Interviewer: The target is the bacterial bleomycin resistance protein.

Target sequence: MRPFLPAKDFDHSKRFYEALGFEKTLDGEVAIFNAGSGGFILQRYFHEEWAANCMMQLMVDDLAAWWEHIESLELSERFGVPPPRAPAMQPWGLLIAYVVDPAGVLWHVAQRRDGAKHDR

Starting minibinder: SETEEVFEEFKKLAEENGMALERDEERDTFTLFMVSDGEPADIQVTFRGLDRLKFMLKFFKKLVDYIN

The predicted pose of the binder on its target:
């Protein structure tokens, strides 16, 4: 139904996603976080292979606004994660900023070149 | 090819569970996402290569078995 994401420290990861602006709609044995029309399930345990093998992508319609928000959070200082990387246009037509969560999960925060979230 | 076979198996399983799997052959990447009202959801999972495709299929099967 939703993708599962690992956590090394569940409470720490919850705080990270809350700060980043995801809406937490369940907080129990697992946590559910939503953004836009998507969501994921945060697990209490860590899958090293998952973090090494997969990349998350969040499609947005205003990456400039998202980047300004991300910068303001000072995530590296607050959560000990690698510094986020500013948006850069990729050859395949996505403008992408990079954010890494506390478990090492890479996120592409991405916008299409024409500003639409999806081809329609 | 093995990649095509694994991809088609995973794609079918994803569709049976309210998700979609798309392939970018040029980049050798696969994208798994939820589908709502005929549109891809804004949160997507991307992975590259046959080895990761096989890992993610195995992981996805475990999740489906857990919820069923």
């Amino acid at each position: 139904m939703r993708p599962f994401l690992p956590a090394k420290d569940f409470d720490h990861s919850k705080r990270f996603y809350e700060a980043l602006g995801f809406e937490k709609t369940l907080d129990g044995e697992v946590a559910i976080f939503n953004a836009g029309s998507g969501g994921f399930i945060l697990q209490r345990y860590f899958h090293e292979e998952w973090a090494a093998n997969c990349m998350m992508q969040l499609m947005v319609d205003d990456l400039a606004a998202w980047w300004e928000h991300i910068e303001s959070l000072e995530l590296s200082e607050r959560f000990g994660v690698p510094p986020p990387r500013a948006p850069a246009m990729q050859p395949w037509g996505l403008l992408i900023a990079y954010v890494v969560d506390p478990a090492g999960v890479l996120w592409h925060v991405a916008q299409r070149r024409d500003g639409a979230k999806h081809d329609r | 090819s093995e990649t095509e076979e694994v991809f088609e198996e995973f794609k079918k399983l994803a569709e049976e569970n309210g998700m979609a799997l798309e392939r970018d052959e040029e980049r050798d990447t696969f994208t798994l996402f939820m589908v709502s009202d005929g549109e891809p959801a804004d949160i997507q999972v991307t992975f590259r290569g046959l080895d990761r495709l096989k890992f993610m299929l195995k992981f996805f099967k475990k999740l489906v078995d857990y919820i069923n």

All structures and binding effects here are computed, not measured.

What happens with G38→Y + V45→W in the binder?

Designer: The pair is predicted to diminish binding. Loop residue G38 has no lasting target contact, while V45, on strand 3, sits against target P3, W50, C54 and M56. The new design cannot be placed reliably. Tryptophan may be too bulky there, but the two effects are not separated. The starting design remains our reference, the best so far.

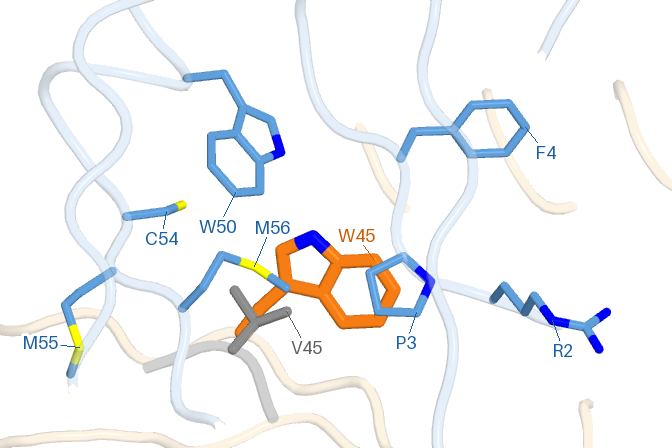
V45→W overlaid on the earlier pose near target P3, W50, C54 and M56, with the old side chain gray, the new orange and target residues blue. In every panel, a dashed line is a polar contact in that particular model; the text follows the consensus of the predictions, so the two can differ.

Interviewer: And D42→S + Q44→T?

Designer: This is a poorer predicted binder, with an uncertain pose. In the reference, loop residue D42 hydrogen-bonds to target S37 and forms a salt bridge with target K117, while Q44 on strand 3 pairs backbones with target Q57. Losing aspartate's charge could matter, though threonine may share the blame.

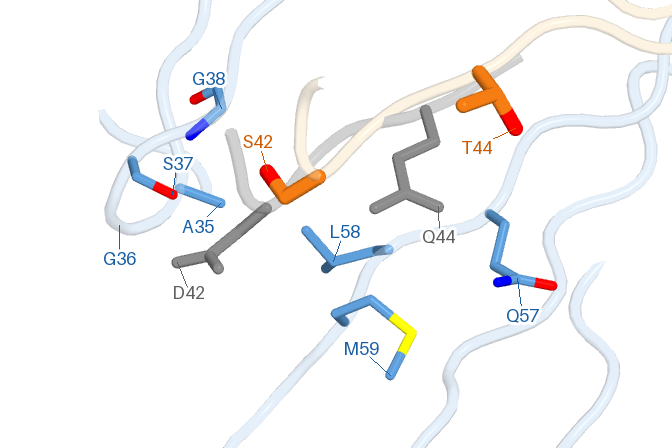
D42→S + Q44→T beside target S37, Q57 and M59.

Interviewer: What about L63→E + I67→F, on helix 2?

Designer: The modelled interface improves, and this becomes the reference. Position 63 touches target F4 with either side chain. F67 also reaches F4, whereas I67 had no consistent partner. Binder V45 loses contact with target C54. Added aromatic packing may explain the gain, but neither change is tested alone.

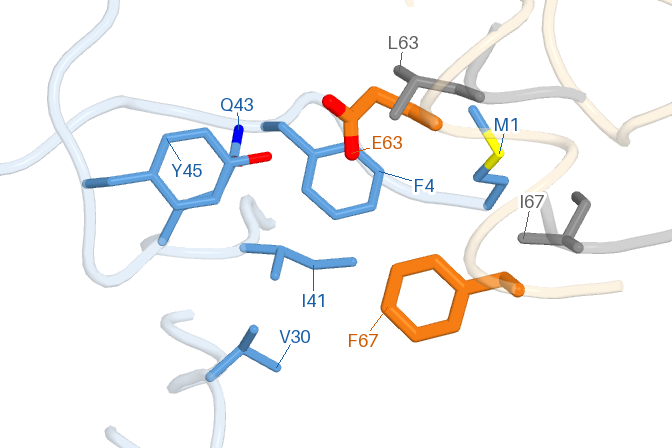
L63→E + I67→F with target M1, F4, V30 and I41.

Interviewer: How does D42→Q fare on its own?

Designer: It is expected to be a much weaker binder. D42 hydrogen-bonds to target S37 and H118, pairs backbones with M59 and meets the positive charge of K117. With glutamine, no dependable pose emerges. This loop seems to need a short, negative side chain, which also fits the serine design.

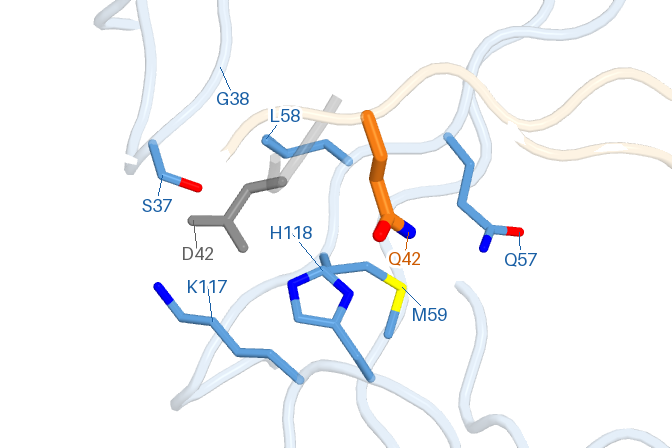
D42→Q overlaid on the earlier pose, near target S37, M59, K117 and H118.

Interviewer: And R52→E + E63→P?

Designer: The modelled interface deteriorates sharply, leaving the binder's placement unresolved. In the reference, R52 hydrogen-bonds to target N53 and E63 rests on target F4. Proline could disrupt helix 2, and reversing the charge at 52 could add to the cost.

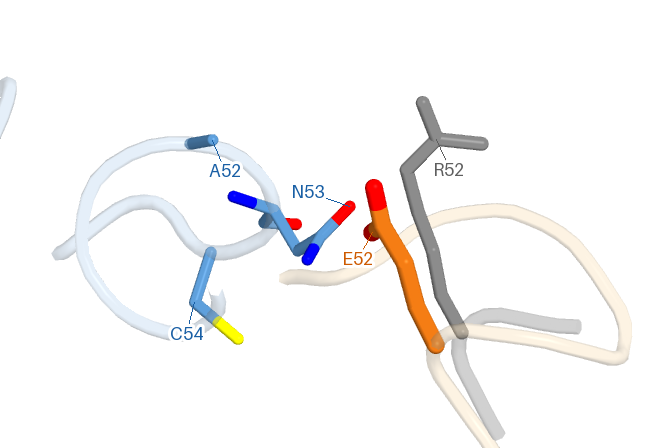
R52→E near target A52, N53 and C54.

Interviewer: What do I43→Y + T46→D do on strand 3?

Designer: They are predicted to diminish binding greatly. I43 nestles among target G38, G39, L58 and W107, while T46 lies against target M55 and pairs with its backbone. The variant has no trustworthy pose. Tyrosine may overfill the pocket, and aspartate generally suits a strand less well than threonine.

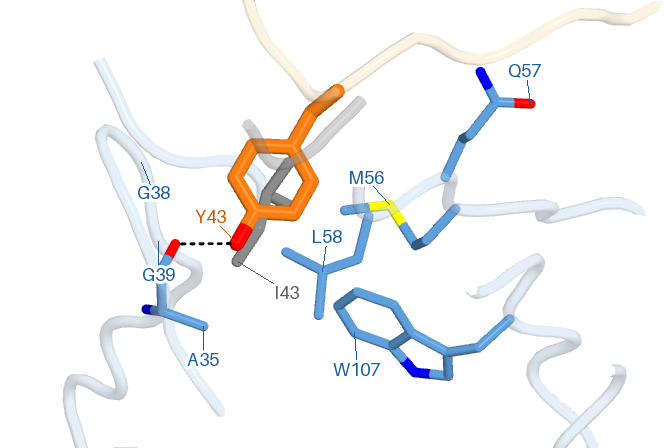
I43→Y among target G38, G39, L58 and W107.

Interviewer: What about F60→V on helix 2?

Designer: That is a poorer predicted binder. F60 reaches target M1, but the shorter valine finds no regular partner. Binder M19 and M34 also lose target P3, and binder F59 loses target H47, suggesting that the ring supports the surrounding packing.

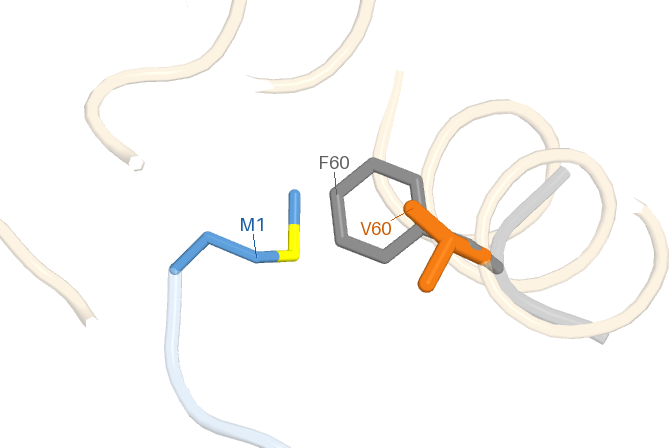
F60→V beside target M1.

Interviewer: And F55→G, on the same helix?

Designer: Predicted binding is about the same, so the reference keeps F55. Glycine gives up the ring's packing against target E49 and W50, and contacts slip elsewhere, including binder V45 against target W50. The contacts don't explain why this costs so little.

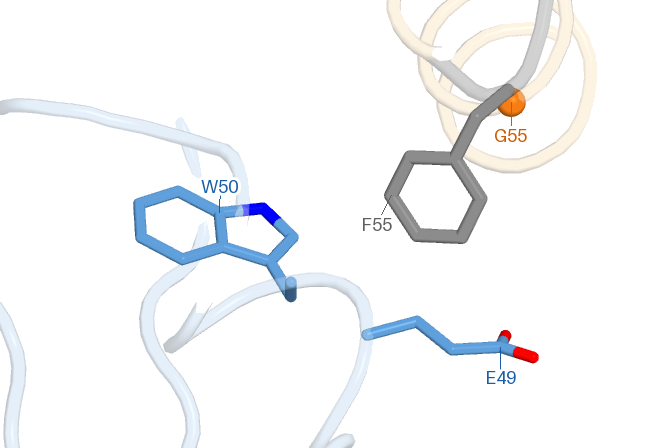
F55→G beside target E49 and W50.

Interviewer: What does F67→Y do?

Designer: It leaves predicted binding essentially unchanged. Phenylalanine touches target F4, and tyrosine adds M1 and I41 without a clear benefit. Either ring appears acceptable at this end of helix 2, and F67 stays.

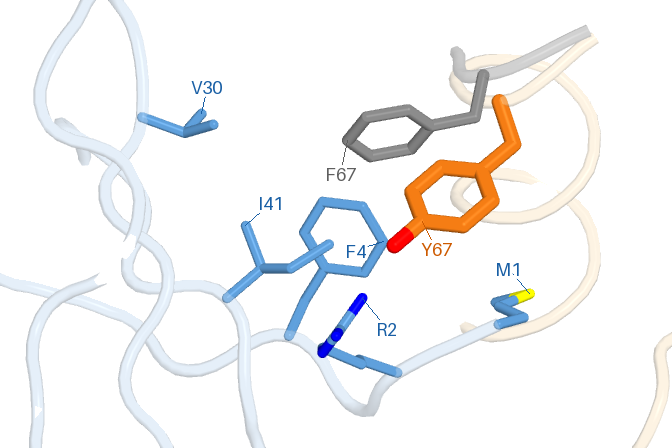
F67→Y with target M1, F4 and I41.

Interviewer: How about A41→R in the loop?

Designer: It is expected to be a weaker binder. Alanine only grazes target S37, G38 and H118. Arginine leans on S37, and contacts shift elsewhere: binder M19 gains target R2 and binder Q44 packs against target Q57, but binder R27, M34 and T46 lose packing with target W92, M1 and M55, respectively. The long side chain may nudge the binder out of position.

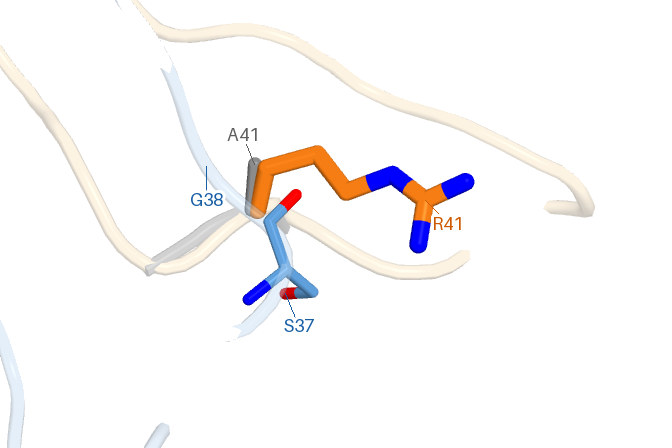
A41→R beside target S37 and G38.

Interviewer: And F59→Q on helix 2?

Designer: This is predicted to boost binding and joins the reference. Phenylalanine touches target F4, H47 and W50, while glutamine keeps only F4. Binder M19, Q44 and F55 gain packing with target R2, Q57 and H47, respectively, although other contacts go, including binder V45 with target W50. A slimmer, flexible side chain may let its neighbors settle, but the contacts give no clear explanation.

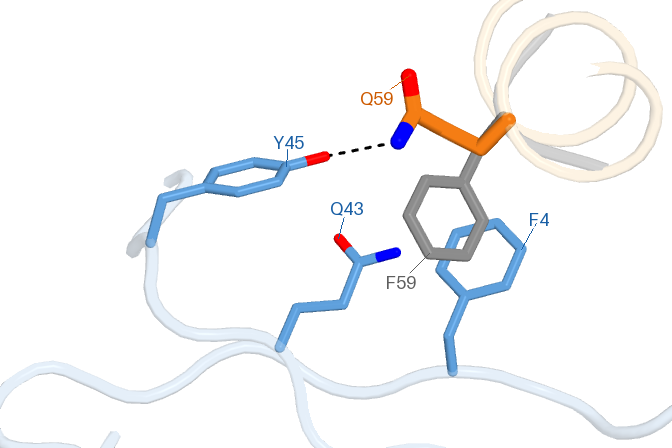
F59→Q near target F4, Q43 and Y45, with the old binder overlaid on the new pose.

Interviewer: What comes of M19→F + Y66→F?

Designer: A far poorer predicted binder. On strand 1, F19 keeps methionine's contacts with target M1, R2 and P3. On helix 2, Y66 skims target E29 and V30, whereas F66 lies against target F4. Binder M56 and Q59 lose F4 as binder E63 gains it. Rearranged packing there could be costly, as could a rigid ring at 19.

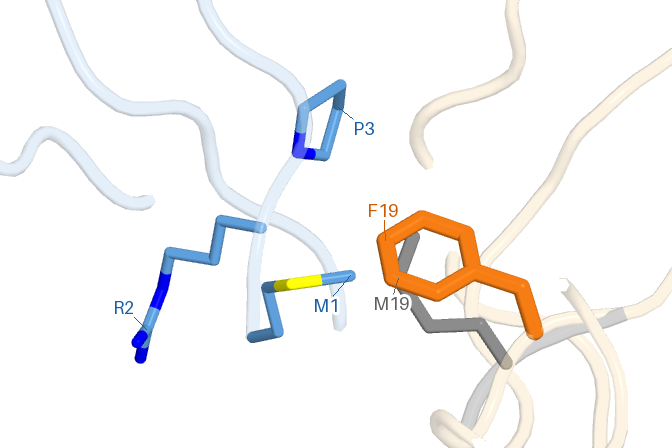
M19→F beside target M1, R2 and P3.

Interviewer: And N17→L on helix 1?

Designer: The modelled interface deteriorates severely. Asparagine rests against target M1, which leucine hardly reaches. Binder Q44 also loses packing with target Q57, and binder E63 trades target I41 for F4. A polar residue may hold this edge in place, though these shifts hardly account for so large a drop.

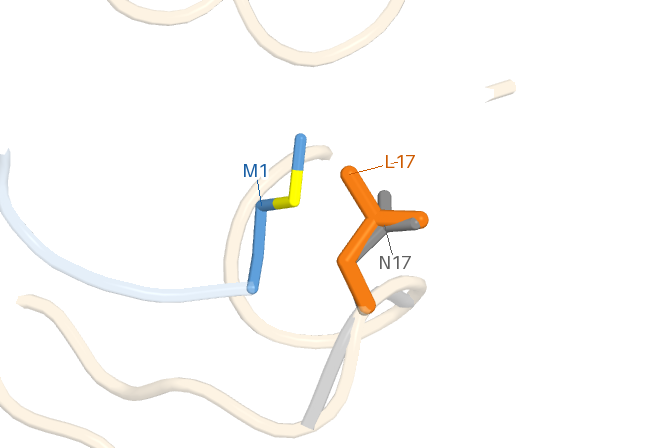
N17→L beside target M1.

Interviewer: What about R52→M on helix 2?

Designer: It is expected to be a much stronger binder and becomes the reference. Arginine hydrogen-bonds to the backbone of target E49 and touches N53. Methionine gives up that bond but lies against W50 and N53, while binder M56 gains target C54. A flexible, nonpolar side chain plausibly suits the tryptophan's surface better than a charged one.

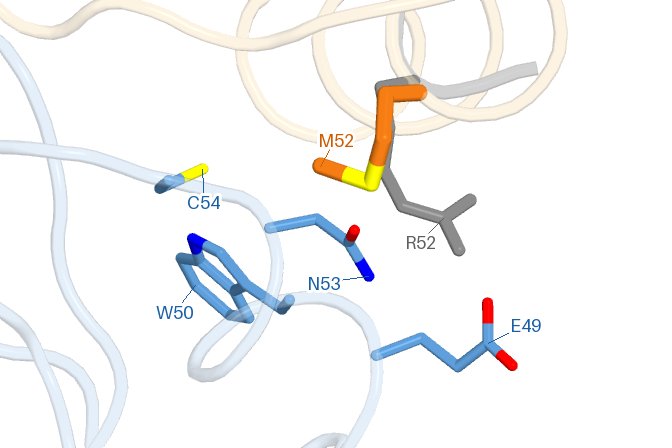
R52→M with target E49, W50, N53 and C54.

Interviewer: How do M19→Y + V64→Y fare?

Designer: They are predicted to diminish binding sharply. Y19 hydrogen-bonds to the backbone of target M1 and R2, but loses methionine's packing with R2 and P3. On helix 2, Y64 only brushes target M1, where valine sat against it, and binder N17 loses M1 too. The rings may fit this terminus poorly despite the new bonds, though neither can be singled out.

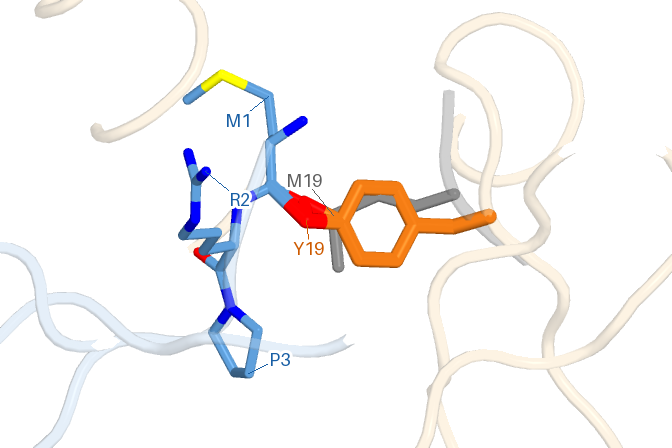
M19→Y beside target M1, R2 and P3.

Interviewer: And E39→Y?

Designer: Predicted binding holds about level. In the reference, this loop glutamate has no persistent target contact, while tyrosine reaches target H118. Target C54 also swaps binder M56 for binder F47. The added ring brings no evident advantage, so E39 stays.

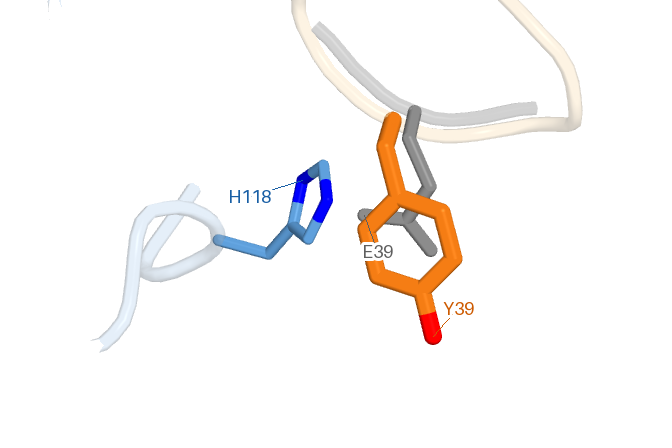
E39→Y beside target H118.

Interviewer: Which design ranks highest overall?

Designer: The one carrying R52→M + F59→Q + L63→E + I67→F. It is a far better predicted binder than the start, with a confidently modelled interface.

Its sequence: SETEEVFEEFKKLAEENGMALERDEERDTFTLFMVSDGEPADIQVTFRGLDMLKFMLKQFKKEVDYFN

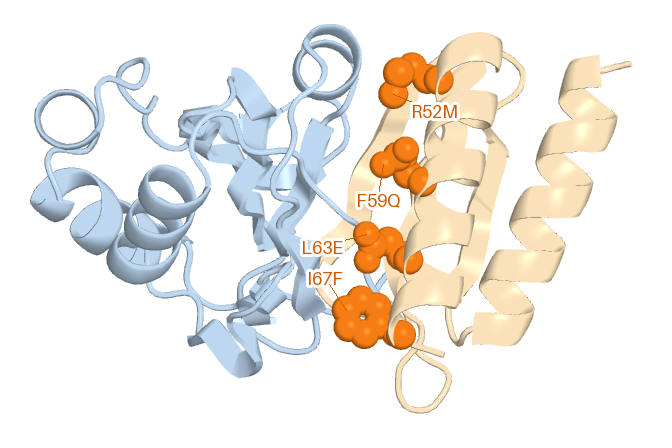
The whole final complex, with the target pale blue, the binder pale orange and side chains that differ from the start as orange spheres.

Interviewer: So what does this target want from a binder?

Designer: The predictions favor backbone pairing from binder positions 42, 44 and 46 to target M59, Q57 and M55. Along that stretch, they favor aspartate at 42 to hydrogen-bond with target S37, and compact nonpolar side chains at 43 and 45.

On helix 2, they favor methionine at 52 against target W50, glutamine at 59 against target F4, and phenylalanine at 60 against target M1 and F4. Binder E63 and an aromatic residue at 67 are supported as a pair, near target M1 and I41. Binder N17, M19 and V64 help enclose the target's N-terminus, while positions 39 and 55 appear more forgiving.

The predictions disfavor leucine at 17, arginine at 41, glutamine at 42 and valine at 60. Large rings at 19, 43, 45 or 64 and proline in helix 2 also look risky, although that evidence comes only from paired changes.